Target, a DUF1795 domain-containing protein from Enterobacterales: MSDVKYTLSEGTLTLPEAVQDRSMTILSLPKAGASLVLTRAWDVKPGDEEAYLKSQVAKIKRDMKKFTGGEAQDTQVGGRPAQEVALRFENHGVTVHEQLATTMLDDHLLVMAMSRTAPFDEDALALWESIKAGLEFTPGEGA

Starting antibody Fv, with heavy (HC) and light (LC) chains each numbered sequentially: VH: QVQLQESGPGLVKPSQTLSLTCSFSGFSVSSPSFTAGWIRQPSGKGLEWLAYILSSGSLYYNPSLKSRLTISKDTSKNQVSLKITSVTAADTAVYFCARVRRGTIDYWGQGTLVTVSS VL: DIQMTQSTSSLSASVGDRVTITCRASQRIDSSLAWYQQKPGKAVKLLIYYADKLQSGVPSRFSGSGSGTDYTLTISSLQQEDFATYFCQQAYTYPITFGQGTKLEIK

All structures and binding effects described here are computed, not measured.

## HC T35K+R102Y

What happens with lysine in CDR-H1 and tyrosine in CDR-H3? Computed binding goes down sharply, and the starting design remains the parent. HC Thr35 hydrogen-bonds to target Asp74, and HC Arg102 forms a salt bridge with target Glu49. The variant cannot be placed reliably, so disruption of these contacts is only an inference.

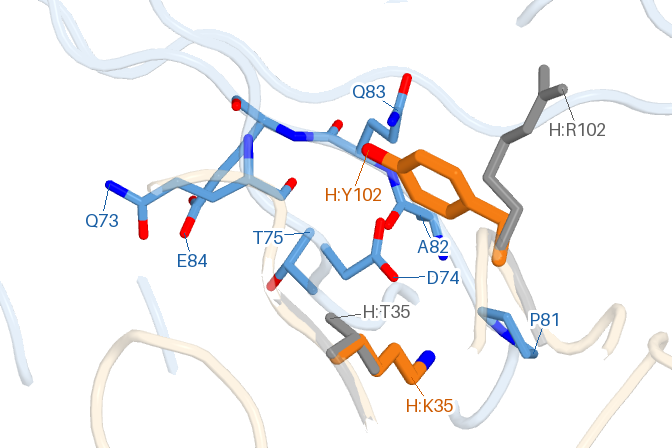
HC T35K+R102Y is laid onto the parent's pose near target Asp74 and Gln83, with old side chains gray, new ones orange and target residues blue. Only one of the repeated predictions is pictured each time, with dashes for its possible hydrogen bonds; the description keeps to bonds found in a majority of the models.

## HC S56N

Does asparagine suit this CDR-H2 position? Predicted affinity is higher, and the variant becomes the parent. Serine only grazes the target, whereas the longer amide hydrogen-bonds to target Glu129. That reach probably outweighs the packing lost against target Glu71 and Asp74.

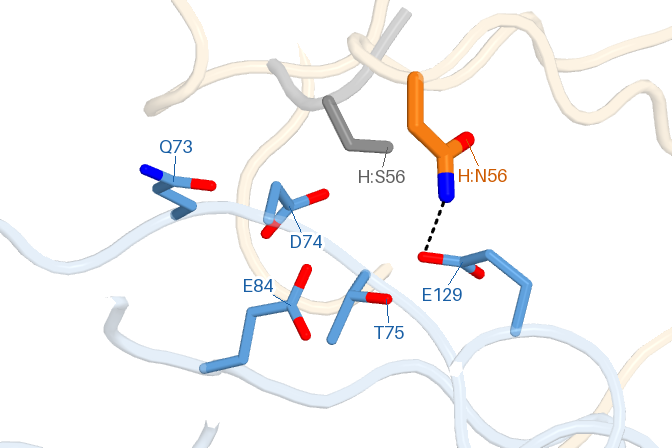
HC S56N is shown with target Asp74, Glu84 and Glu129.

## HC S33G+F34I

What if neighboring CDR-H1 side chains shrink? The variant comes out far behind in the prediction. HC Gly33 still bonds to the target Ala72 backbone, but HC Ile34 loses phenylalanine's faint contact with target Asp74, and HC Asn56 loses target Glu129. The original pair may help shape the loop.

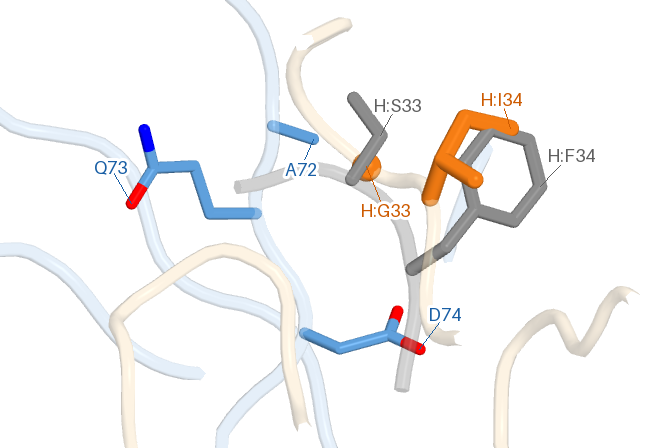
HC S33G+F34I appears beside target Ala72, Gln73 and Asp74.

## HC T35S

Does threonine's methyl group matter here? Removing it is predicted to weaken binding. Serine keeps the hydrogen bond to target Asp74, so the cause may lie nearby: HC Pro32 and Ser33 trade bonds to the target backbone for contacts with its Glu71.

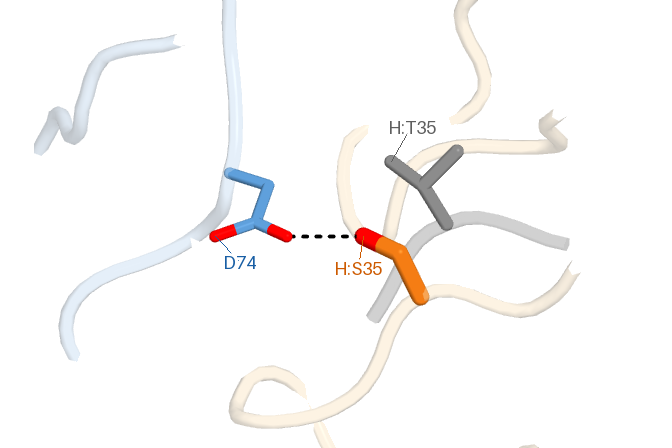
HC T35S is shown with target Asp74.

## HC S33K+Y60T + LC T93A+Y94N

What follows from changing CDR-H1, CDR-H2 and CDR-L3 together? The variant is much less likely to bind, by the model. In the parent, HC Ser33 bonds to target Ala72, HC Tyr60 to target Gln76, and LC Thr93 and Tyr94 to the target Gly79 backbone. No dependable structure shows which of these survive.

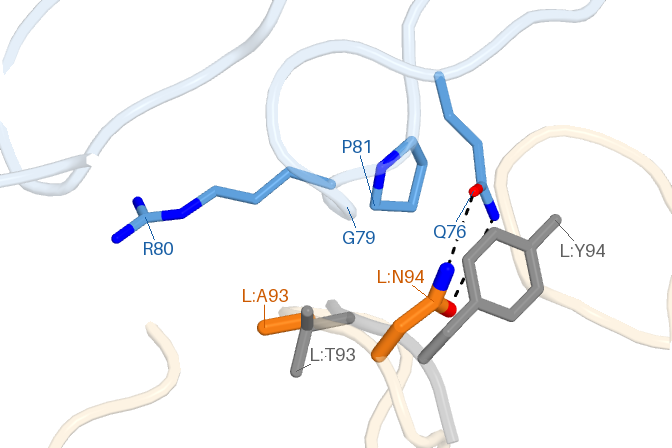
LC T93A+Y94N appears near target Gly79, Arg80 and Pro81.

## HC T35S+Y60Q

How does HC Ser35 fare alongside glutamine in CDR-H2? Computed binding goes up, and both mutations are carried forward. Serine preserves the bond to target Asp74, while HC Gln60 gives up tyrosine's hydrogen bond and packing with target Gln76. Since T35S alone falls behind, Y60Q appears responsible, although its contacts do not explain why.

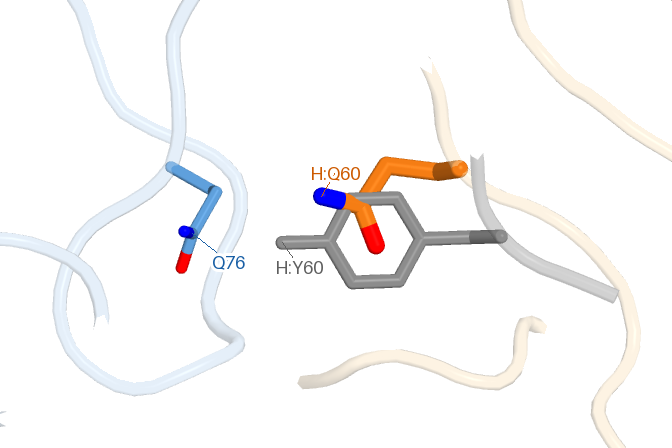
HC Y60Q is shown with target Gln76.

## HC P32Y+R101K + LC D30Y+K53R

What do new tyrosines and exchanged basic residues bring? The variant comes out ahead in the prediction and becomes the parent. HC Tyr32 keeps proline's contact with target Glu71 and adds packing and a backbone hydrogen bond to target Gln73. HC Lys101 retains the salt bridge to target Glu50.

LC Tyr30 hydrogen-bonds to target Asp106 without aspartate's like charge. LC Arg53 rests against target Gly47 as lysine does, but also bonds to that loop's backbone and pairs with its Asp48. Any of these changes could help; none is tested alone.

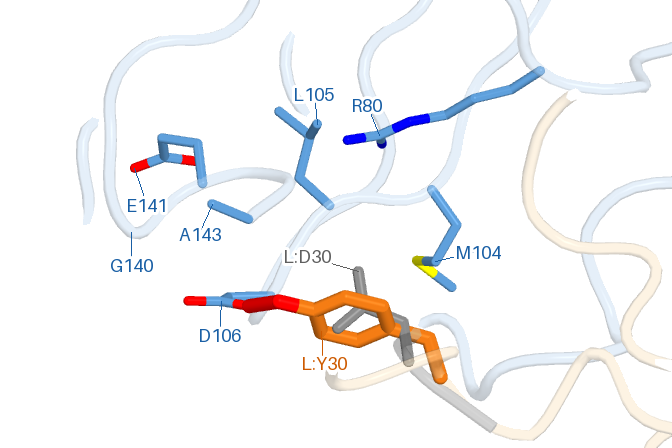
LC D30Y appears near target Leu105, Asp106 and Glu141.

## LC Y92W

Does a larger ring in CDR-L3 make a difference? Predicted affinity is about the same, so the parent stays. Tryptophan still lies against target Arg80, losing tyrosine's hydrogen bond to it while reaching target Met104. The effects may cancel.

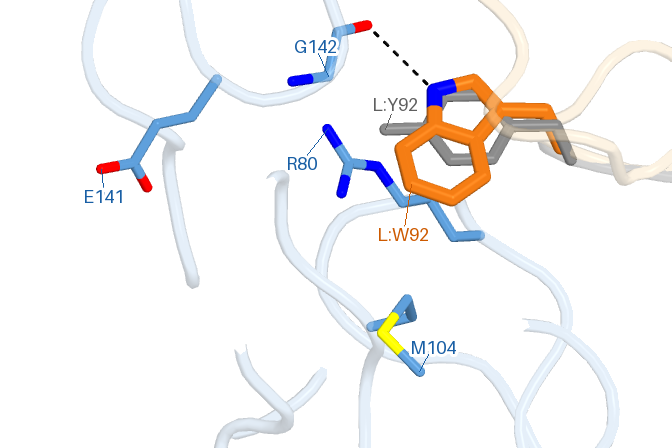
LC Y92W is shown with target Arg80, Met104 and Gly142.

## HC S35K

What about a positive charge facing target Asp74? Computed binding goes down steeply. Serine packs and hydrogen-bonds there, while the lysine variant has no trustworthy placement. As with T35K+R102Y, the long side chain may simply lack room, despite its complementary charge.

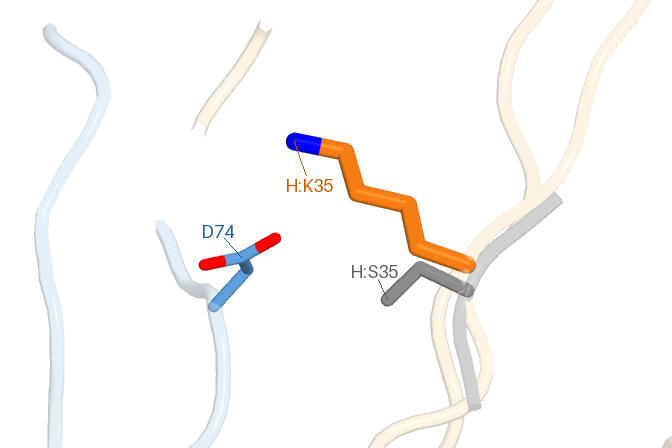
HC S35K appears beside target Asp74.

## HC S55R + LC Y50I

How do arginine in CDR-H2 and isoleucine in CDR-L2 perform? They are predicted to weaken binding greatly. LC Ile50 keeps tyrosine's contact with target Gly47, but HC Arg55 loses serine's hydrogen bonds to target Gln73 and Asp74. Crowding along that strand is plausible, though either mutation could contribute.

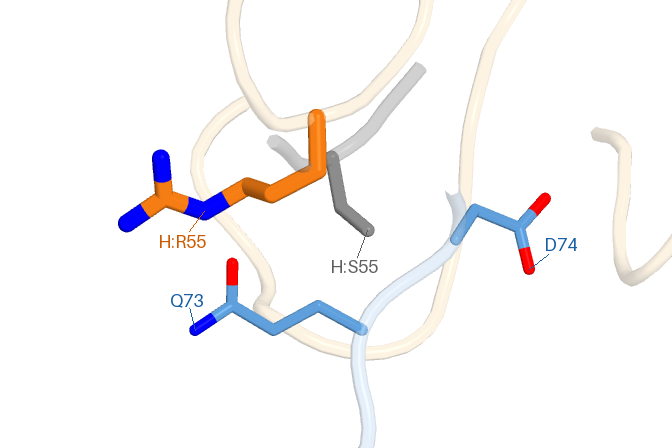
HC S55R is shown with target Gln73 and Asp74.

## HC Q60Y+K101E+R102I + LC Y94T

What if CDR-H3 sheds positive charge while CDR-H2 gains a tyrosine and CDR-L3 loses one? Predicted affinity is far lower. With no reliable complex, the parent supplies the clues: HC Glu101 could repel target Glu50, lysine's salt-bridge partner. Packing of HC Arg102 against target Gln83 and LC Tyr94 against target Pro81 may also suffer.

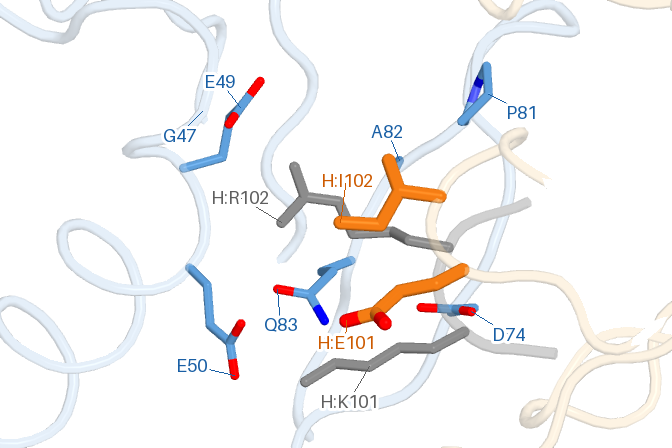
HC K101E+R102I appears near target Glu49, Glu50 and Gln83.

## HC Q60Y

What does restoring this tyrosine do alone? The variant comes out behind in the prediction. Unlike glutamine, tyrosine packs and hydrogen-bonds with target Gln76, but HC Asn56 loses its backbone bond to target Asp74, and LC Tyr94 leaves target Arg80. The local gain seems to cost a better fit elsewhere.

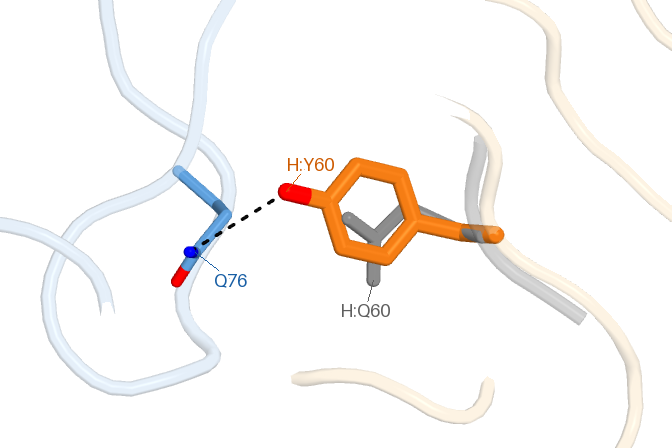
HC Q60Y is shown with target Gln76.

## HC N56Y+S58K + LC Y30R+Y94F

How does this acidic surface receive extra positive charge and altered aromatics? By the model, the variant is far less likely to bind. LC Arg30 gains salt bridges to target Asp106 and Glu141 but approaches target Arg80, and HC Lys58 meets target Glu129. Meanwhile, HC Tyr56 loses asparagine's bonds to target Asp74, Thr75, Glu84 and Glu129, and LC Phe94 packs less widely. Those losses may dominate.

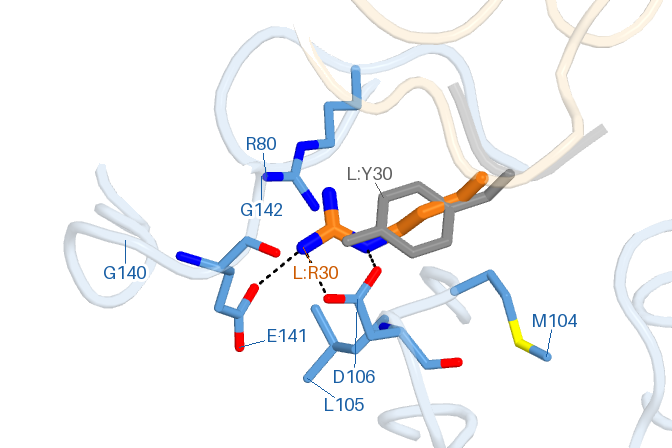
LC Y30R appears among target Arg80, Asp106 and Glu141.

## HC S33G+N56T+Q60Y + LC Y92F

What comes of smaller side chains combined with HC Tyr60? Computed binding goes down a long way. HC Thr56 lacks asparagine's hydrogen-bond network, and LC Phe92 loses tyrosine's bonds to target Arg80 and Gly142. HC position 33 remains peripheral, while HC Tyr60, unfavorable alone, again touches target Gln76. The cost may be shared.

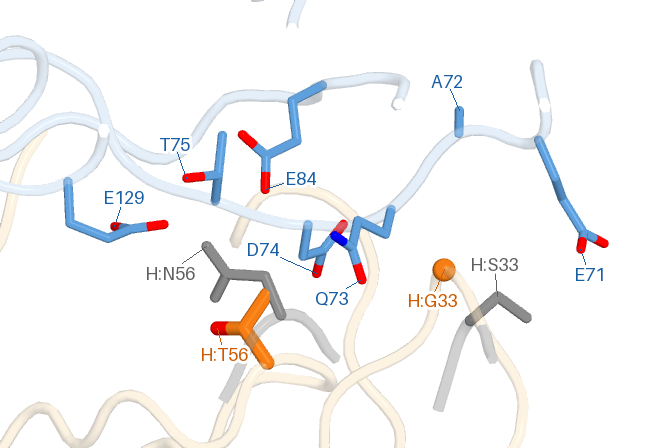
HC S33G+N56T is shown with target Ala72, Gln73, Glu84 and Glu129.

## What the predictions favor

The best design is HC P32Y+T35S+S56N+Y60Q+R101K + LC D30Y+K53R, with a confidently modelled interface and far higher predicted affinity than the start.

Its sequence: VH: QVQLQESGPGLVKPSQTLSLTCSFSGFSVSSYSFSAGWIRQPSGKGLEWLAYILSNGSLQYNPSLKSRLTISKDTSKNQVSLKITSVTAADTAVYFCARVKRGTIDYWGQGTLVTVSS VL: DIQMTQSTSSLSASVGDRVTITCRASQRIYSSLAWYQQKPGKAVKLLIYYADRLQSGVPSRFSGSGSGTDYTLTISSLQQEDFATYFCQQAYTYPITFGQGTKLEIK

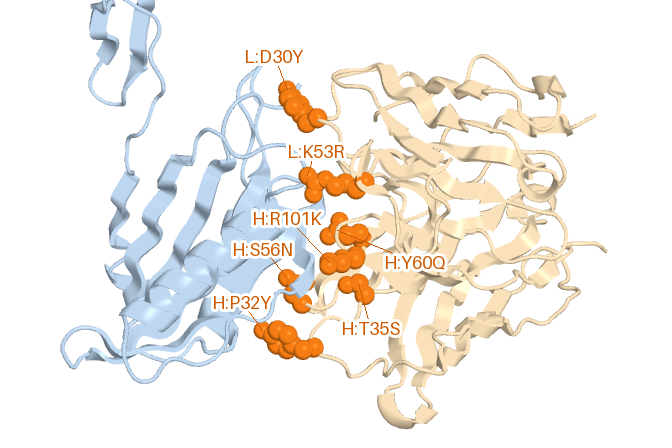
The final complex shows the target in pale blue and the binder in pale orange, with side chains that differ from the start as orange spheres.

Along the target's Gln73 to Thr75 strand, the predictions favor compact polar residues: HC Ser35, Ser55 and Asn56, the last also reaching target Glu84 and Glu129. HC Tyr32 and Leu54 supply packing, and glutamine is preferred to tyrosine at HC position 60.

Around this core, the favored design pairs basic HC Lys101, LC Arg53 and LC Arg28 with target Glu50, Asp48 and Asp106, respectively, and lays HC Arg102 against target Gln83. LC Tyr30 meets target Asp106, while LC Tyr92, Thr93 and Tyr94 hold target Gly79 to Pro81, with tryptophan tolerated at LC position 92.

The predictions argue against lysine at HC position 35. Combined mutations also suggest avoiding bulk at HC positions 55 and 56, trimming of HC Ser33 and Phe34, and loss of positive charge from CDR-H3.